Side-chain preferences of a nanobody designed against an FeS assembly SUF system protein

A helical leucine stands out on the modelled binding site of the target, an FeS assembly SUF system protein from a Lentisphaeria bacterium, because both CDR1 and CDR3 of the starting nanobody converge on it. Everything said here about binding is inferred from computed structures, and nothing has been measured.

The target sequence is: MITKKQEAVEVEEEIVLTKEGLYDVIRPVIDPDIGISIVDLGLIYDILIEDSGMIEVEMTMTTPACPYGPQLVGEVEYMLRQTKGVTDVHVEIVWDPPWSIDKMDEATRLNLGLDL

The starting binder is: QVQLVETGGGSVQAGDSLTLSCAASERLSSFLVMGWYRQVPGKEREPVAALLVAFDITNYADSVEGRFTISRDNAKNTMYLRMSSLKPEDTAVYYCAAVSRRDPLFEIRYWGQGTQVTVSS

Here is the predicted structure of the unmutated complex.
């Protein structure tokens, strides 16, 4: 953690990327078939932050037949690239493990009546 | 306004099968989630089965898994619950419920009036 950084140049505030913060950045991305945030659905398996500011995202879909995969990938990339401190973004669609209702955020599952 | 109507309840013997119907006032594709709940007098309503409508993904309570099955007929705007190998413990009022895709906060759940299922030993 760096609380102050002052050099010969007047410097902007130190930007600290966190996994939790990046999940929040992409939370507004909505699965158009379901109408729920892709984060709350559990479609984002991991976000990795490299020292360079390169972001690696592992993402899945609820079904391989979903026609919105490329659109959702593009939205995730766009939102992350707009985040200060992010230098590049790579999103990989993965199918293992397959998505299931258990991947969904617990509060969302409860609210929808899916927590059986 | 969404309306859900359950039918098909009745009195049966242990081991019998029964199929409940939930007729909706609009297309099933307008719902995000549909499901079945049941309530025994003096107890809280409990979830039995759920359907994530867009993808036909189903989930069941442990107590009914393997015995109960959700199906649907989109042309009739109707969801079904086929109940097999019924037990006295399945005796309850069964409710159909749905969450509309048009409610972006998913806060409004629509309920039917319920249908009684009684299983005698």
């Amino acid at each position: 953690m760096i609380t102050k950084k002052q050099e010969a140049v007047e410097v902007e505030e130190e930007i600290v990327l966190t996994k939790e913060g990046l999940y929040d950045v992409i939370r507004p991305v909505i699965d158009p078939d379901i109408g729920i945030s892709i984060v709350d659905l559990g479609l984002i398996y991991d976000i990795l932050i490299e020292d360079s500011g390169m972001i690696e995202v592992e993402m899945t879909m609820t079904t391989p037949a979903c026609p919105y995969g490329p659109q959702l990938v593009g939205e995730v990339e766009y939102m992350l690239r707009q985040t200060k401190g992010v230098t590049d973004v790579h999103v990989e669609i993965v199918w293992d493990p397959p998505w299931s209702i258990d991947k969904m955020d617990e509060a969302t599952r409860l609210n929808l009546g899916l927590d059986l | 306004q969404v309306q859900l109507v359950e039918t098909g309840g009745g009195s049966v013997q242990a081991g019998d099968s029964l199929t409940l119907s939930c007729a909706a006032s609009e297309r099933l594709s307008s719902f995000l989630v549909m499901g079945w709940y049941r309530q025994v007098p003096g107890k809280e309503r409990e979830p039995v089965a759920a359907l994530l409508v867009a993808f036909d993904i189903t989930n069941y309570a442990d107590s009914v898994e393997g015995r109960f099955t959700i199906s649907r007929d989109n042309a009739k705007n109707t969801m079904y619950l086929r109940m097999s190998s019924l037990k006295p413990e399945d005796t309850a009022v069964y409710y159909c419920a749905a969450v509309s895709r048009r409610d972006p906060l998913f806060e409004i759940r629509y309920w039917g009036q319920g249908t009684q299922v009684t299983v005698s030993s």

Numbering is sequential along each chain and follows no antibody scheme. The leucine is target Leu112, and the site also includes loop residues around Ile34 and a tail carrying Leu114 and Leu116. Each step mutates the binder and is judged against the baseline, the best design up to that point.

The first step combines Leu32 to Phe in CDR1 with Ala50 to Leu in CDR2. Leu32 rests against target Ile34 and Leu112, and Ala50 against Leu114. The pair is predicted to weaken binding and is dropped. The mutant cannot be placed reliably on the target. Both side chains grow, so crowding is plausible, but either could be responsible.

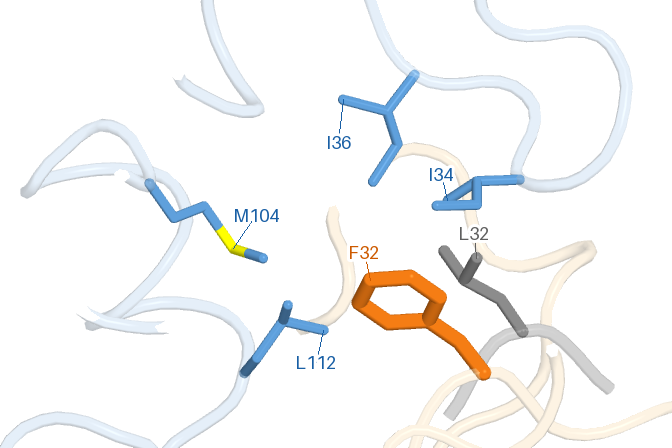
Leu32 to Phe, with the old side chain in gray, the new one in orange and target Ile34, Ile36, Met104 and Leu112 in blue. The close-ups each come from a single predicted structure, whose polar contacts are dashed; the text goes by what most predictions agree on, which may be fewer bonds.

Next come Arg101 to Pro and Phe106 to Arg, both in CDR3. Arg101 hydrogen-bonds to the backbone of target Asp33, while Phe106 lies on Ile36 and Leu112. Predicted binding is about the same, and the baseline stays. Pro101 only grazes target Ile34 and Gly35, and Arg106 finds no lasting partner. The contacts do not explain why these losses are tolerated.

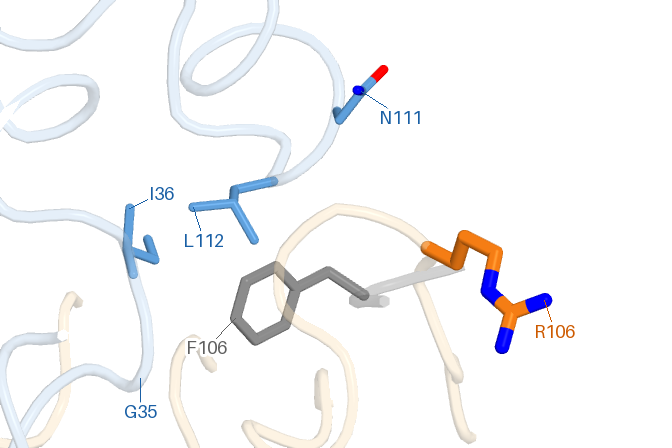
Phe106 to Arg, with target Gly35, Ile36, Asn111 and Leu112.

Binder Arg109 to Leu changes a CDR3 residue that brushes target Asn111, Leu112 and Gly113. This mutation is predicted to weaken binding and is set aside. No dependable model of the complex emerges. The long, polar arginine may suit this edge of the site better than its light contacts suggest.

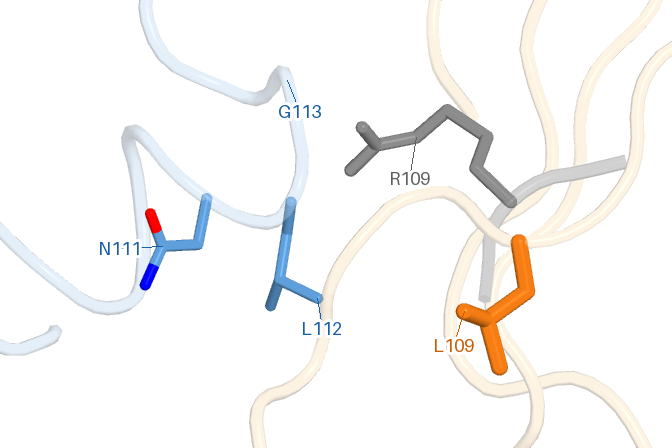
Binder Arg109 to Leu, with target Asn111, Leu112 and Gly113.

Val99 to Ile, also in CDR3, enlarges a side chain that sits against target Leu112. The change is predicted to strengthen binding, and Ile99 enters the baseline. Its partner is still Leu112, so the extra carbon probably fills the space beside that leucine more completely while preserving valine's branched shape.

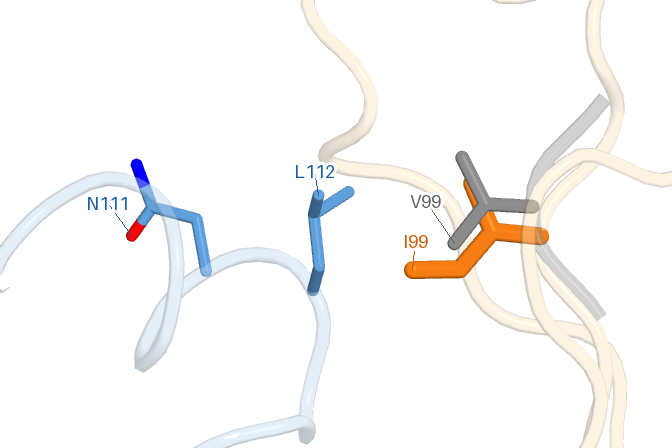
Val99 to Ile, with target Asn111 and Leu112.

In CDR2, Asn59 to Tyr replaces a residue that touches target Ile101 and Leu116 and hydrogen-bonds to the backbone of Leu114. Weaker binding is predicted, so Asn59 remains. The mutant's placement is uncertain, but a bulky phenol seems unlikely to reproduce the bond made by a short amide.

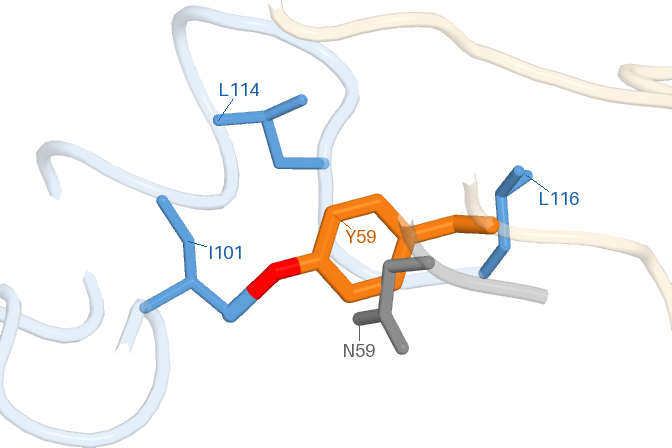
Asn59 to Tyr, with target Ile101, Leu114 and Leu116.

The following step pairs Leu52 to Tyr in CDR2 with Arg101 to Ala. In the baseline, Leu52 makes only glancing contact with target Ile34 and Trp99, and Arg101 bonds to the Asp33 backbone. Together the mutations are predicted to weaken binding greatly, and neither is kept. No convincing bound arrangement is found. Since the arginine was lost earlier without evident cost, suspicion falls on the bulk of Tyr52, although this step does not isolate it.

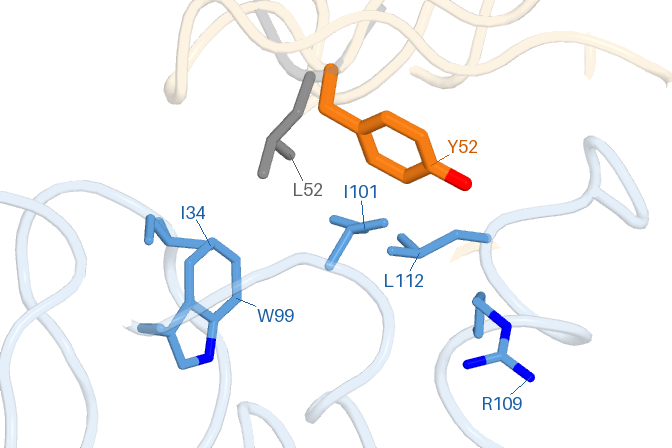
Leu52 to Tyr, with target Ile34, Trp99, Ile101, Arg109 and Leu112.

Leu32 to Ile is then tried with Arg101 to Gly, changing the leucine that meets target Ile34 and Leu112 and the arginine that bonds to Asp33. Predicted binding hardly moves, and the baseline is retained. Ile32 keeps the same partners, while Gly101 has no stable contact. Elsewhere, binder Ala54 gains target Asp33 and binder Phe55 loses Thr63, so gains and losses may roughly cancel.

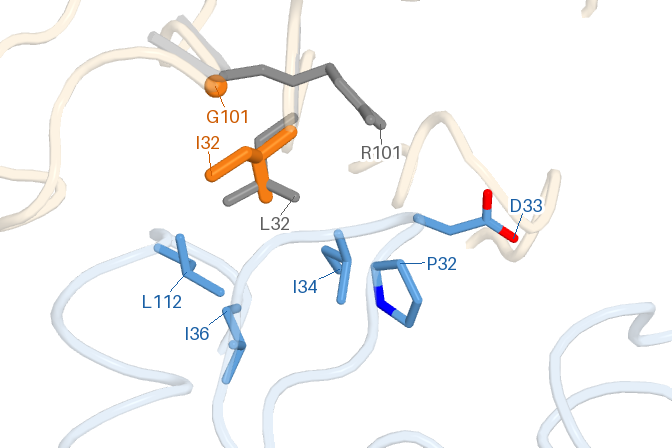
Leu32 to Ile and Arg101 to Gly, with target Pro32, Asp33, Ile34, Ile36 and Leu112.

Leu32 to Ile returns alongside Phe55 to Leu in CDR2. Leu32 contacts target Ile34 and Leu112, and the Phe55 ring covers Asp33, Ile34, Thr62 and Thr63. This combination is predicted to strengthen binding greatly, and both mutations are carried forward. Ile32 now meets target Gly35, Ile36 and Leu112, and Leu55 meets Ile34, Thr62 and Trp99. Binder Ala50 and Leu52 also settle onto target Leu114, and Ala54 onto Ile34. The smaller residue at 55 may let the whole face sit closer, but the credit belongs to the pair.

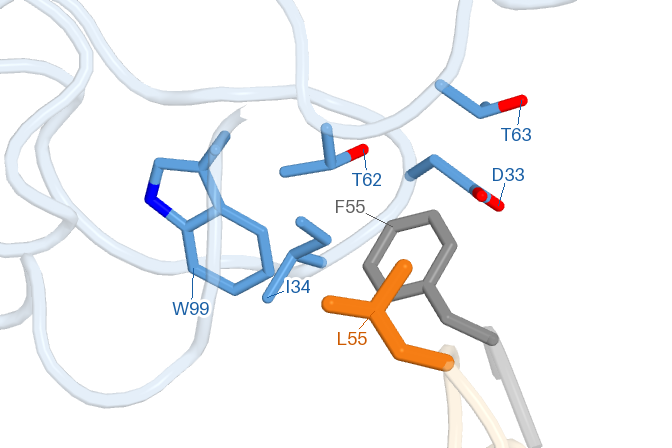
Phe55 to Leu, with target Asp33, Ile34, Thr62, Thr63 and Trp99.

Arg101 to Lys alters a residue that now hydrogen-bonds to the backbone of target Pro32, Asp33 and Ile34. Stronger binding is predicted, and Lys101 joins the baseline. It retains only the bond to Asp33, so the contacts do not account for the gain. A slimmer cation might be easier to accommodate against this loop.

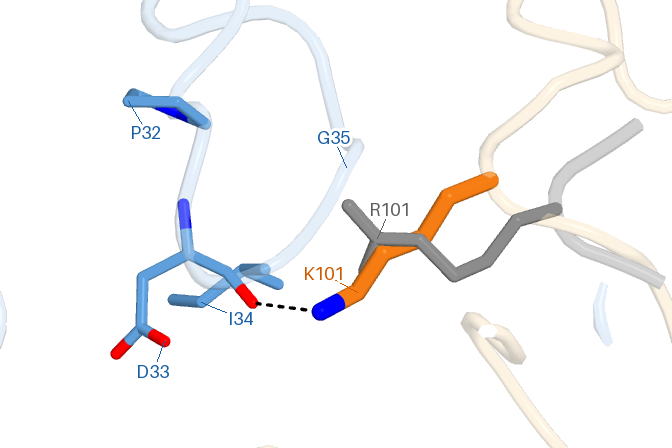
Arg101 to Lys, with target Pro32, Asp33, Ile34 and Gly35.

Phe106 to His exchanges the ring lying on target Ile36 and Leu112 for a smaller, more polar one. The mutation leaves predicted binding essentially unchanged and is not adopted. His106 hydrogen-bonds through its own backbone to target Asn111, which perhaps offsets the lost nonpolar packing.

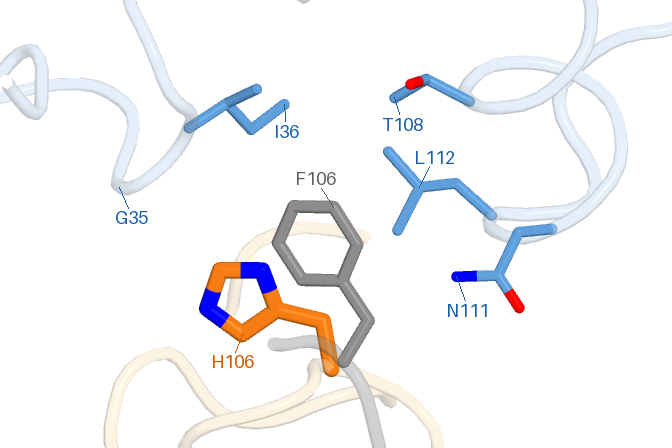
Phe106 to His, with target Gly35, Ile36, Thr108, Asn111 and Leu112.

Leu52 to Ile moves the branch point of a side chain resting on target Leu114. It is predicted to weaken binding sharply, and leucine stays. Ile52 still reaches Leu114 and adds target Ile101, so the contacts offer no clear cause. Branching next to the backbone may disturb the fit of CDR2, and a need for leucine's shape would also agree with the earlier tyrosine result.

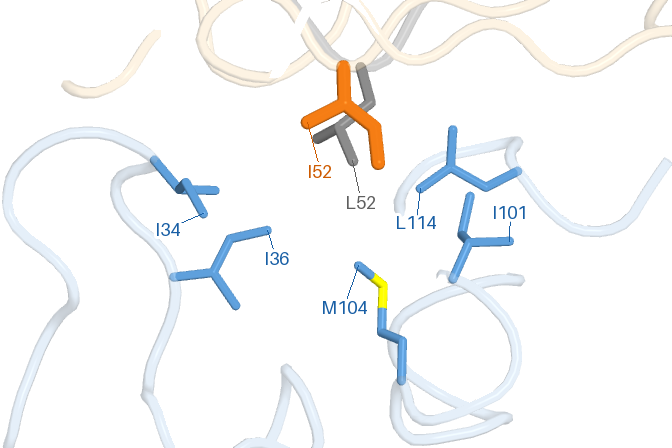
Leu52 to Ile, with target Ile34, Ile36, Ile101, Met104 and Leu114.

Leu55 to Asp puts an acid where leucine contacts target Ile34, Thr62 and Trp99. Much weaker binding is predicted, and the mutation is rejected. Asp55 keeps Ile34 and hydrogen-bonds to Thr62, but it loses Trp99 and lies close to target Asp33. Repulsion between the acids, with the cost of partly burying a charge, probably outweighs the new bond.

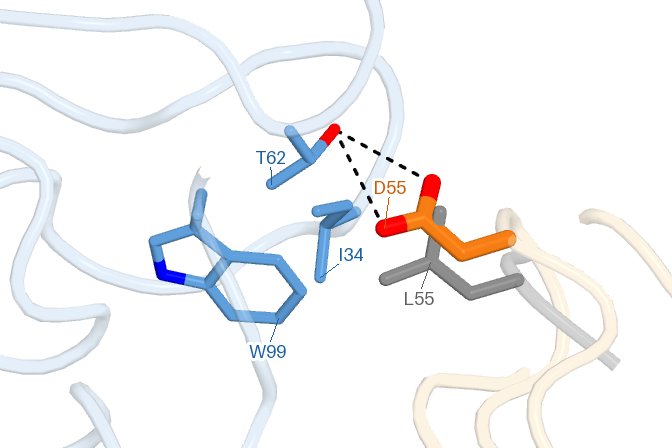
Leu55 to Asp, with target Ile34, Thr62 and Trp99.

The neighbouring CDR2 mutation, Asp56 to Gly, removes a side chain with no persistent target contact. Predicted binding stays level, and the baseline stands. Glycine makes no steady contact either, which suggests that this position lies outside the working interface.

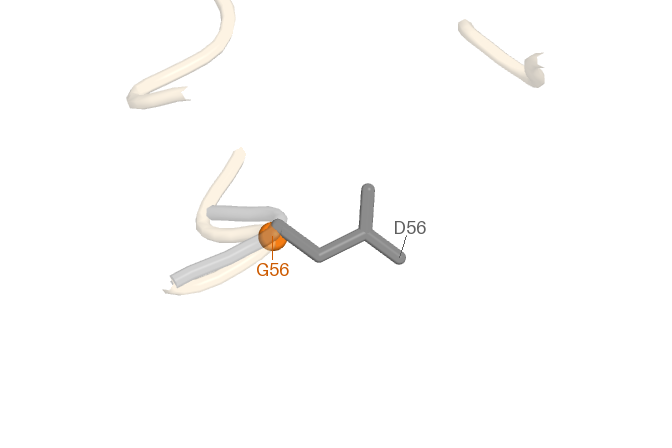
Asp56 to Gly, with no target residue near enough to draw.

Arg102 to Asp reverses the charge of a CDR3 residue that has no regular partner on the target. Little difference in binding is predicted, so Arg102 is kept. Asp102 is similarly unengaged, and its charge is presumably too exposed to solvent to matter much.

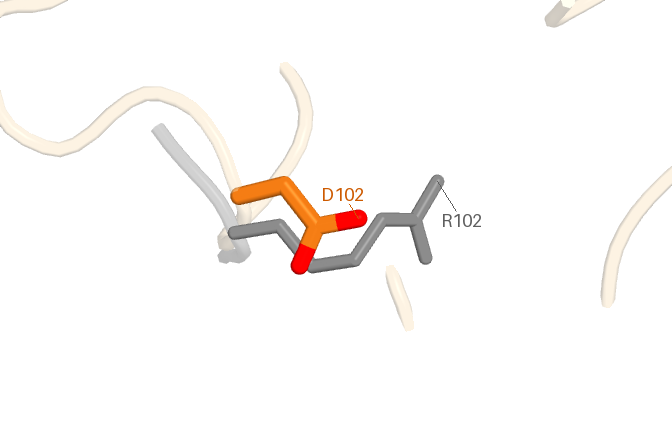
Arg102 to Asp, with no target residue in drawing range.

Another step joins Ile32 to Trp with Leu51 to Asp in CDR2. Ile32 sits among target Gly35, Ile36 and Leu112, whereas Leu51 only skims Leu114. The pair is predicted to weaken binding severely and is discarded. Trp32 keeps the same partners, and Asp51 has no lasting one. Binder Phe106 gains target Asn111, but Ala50 leaves Leu114 and Lys101 loses its bond to Asp33. The indole may wedge the surfaces apart, or the acid may unsettle CDR2, and these possibilities cannot be separated.

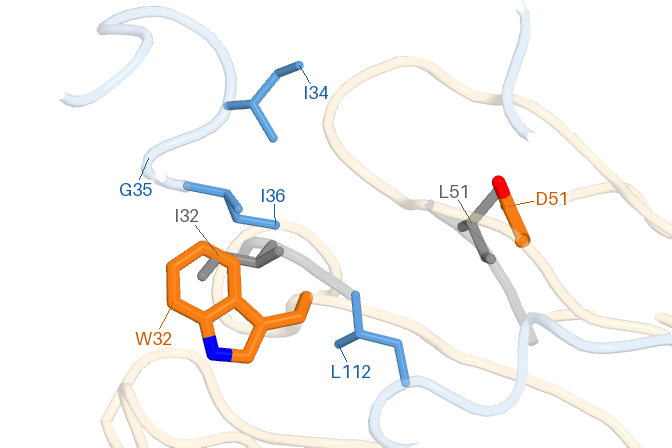
Ile32 to Trp and Leu51 to Asp, with target Ile34, Gly35, Ile36 and Leu112.

Leu55 to Trp is tested with Pro104 to Trp in CDR3. Leu55 contacts target Ile34, Thr62 and Trp99, while Pro104 scarcely reaches Ile30. The mutations are predicted to weaken binding, and the baseline holds. Trp55 adds target Leu41 and Leu43, and Trp104 spreads over Ile36, Thr108, Asn111 and Leu112. Binder Leu52 shifts from target Leu114 to Ile34 and Asn59 gains Ile101, but Ala50 loses Leu114 and Ala54 loses Ile34. One or both rings may be making new contacts at the expense of the close fit of CDR2.

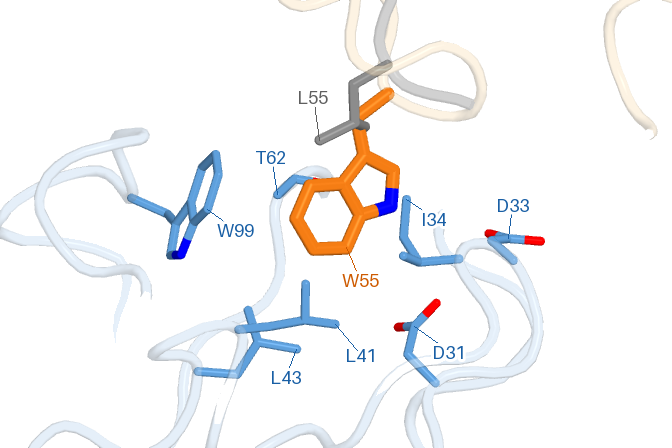
Leu55 to Trp, with target Asp31, Asp33, Ile34, Leu41, Leu43, Thr62 and Trp99.

Leu105 to Gly removes a CDR3 side chain that does not consistently meet the target. Binding is predicted to be much as before, and the mutation is not taken up. Gly105 also lacks a steady partner, so this position probably contributes little directly.

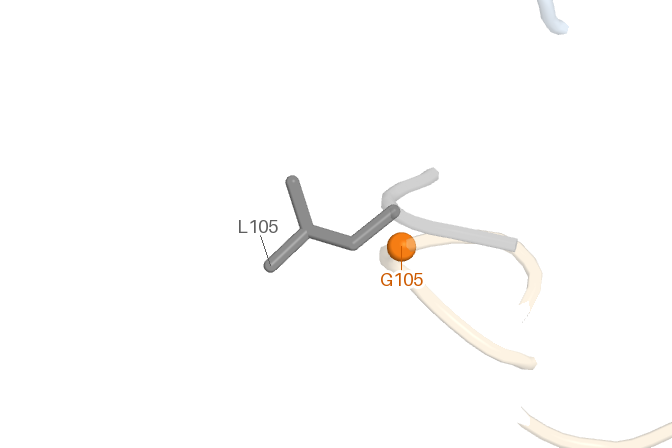
Leu105 to Gly, with no target residue close enough to show.

The best design overall carries Leu32 to Ile, Phe55 to Leu, Val99 to Ile and Arg101 to Lys. It is predicted to bind far more strongly than the starting nanobody, and its interface is modelled with confidence.

Its sequence is: QVQLVETGGGSVQAGDSLTLSCAASERLSSFIVMGWYRQVPGKEREPVAALLVALDITNYADSVEGRFTISRDNAKNTMYLRMSSLKPEDTAVYYCAAISKRDPLFEIRYWGQGTQVTVSS

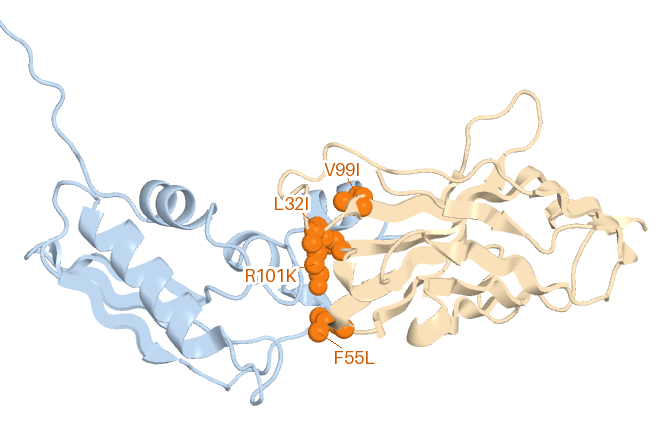
The final complex, with the target in pale blue, the binder in pale orange and the side chains that differ from the start as orange spheres.

Against this target, the predictions favor a close-fitting face of modestly sized aliphatic side chains. Binder Ile32, Val33 and Ile99 gather around target Leu112, with Phe106 beside them, where histidine serves about as well. Binder Ala50 and Leu52 cover target Leu114, Ala54 and Leu55 meet Ile34, and Ile57 and framework Pro47 reach Ile101 and Leu116, respectively. The polar contacts go to the target's backbone, from Asn59 to Leu114, Lys101 to Asp33 and Arg109 to Asn111. Lysine is preferred to arginine at binder position 101, while positions 56, 102 and 105 tolerate the changes tried.

The predictions disfavor an acid at binder position 55 near target Asp33, isoleucine at 52, tyrosine at 59 and leucine at 109. They also count against large aromatics at 32, 52 and 55, although that evidence comes only from paired mutations. Overall they favor side chains that let the binder stay seated on the target's Ile34, Leu112 and Leu114 over larger ones that simply touch more of its surface.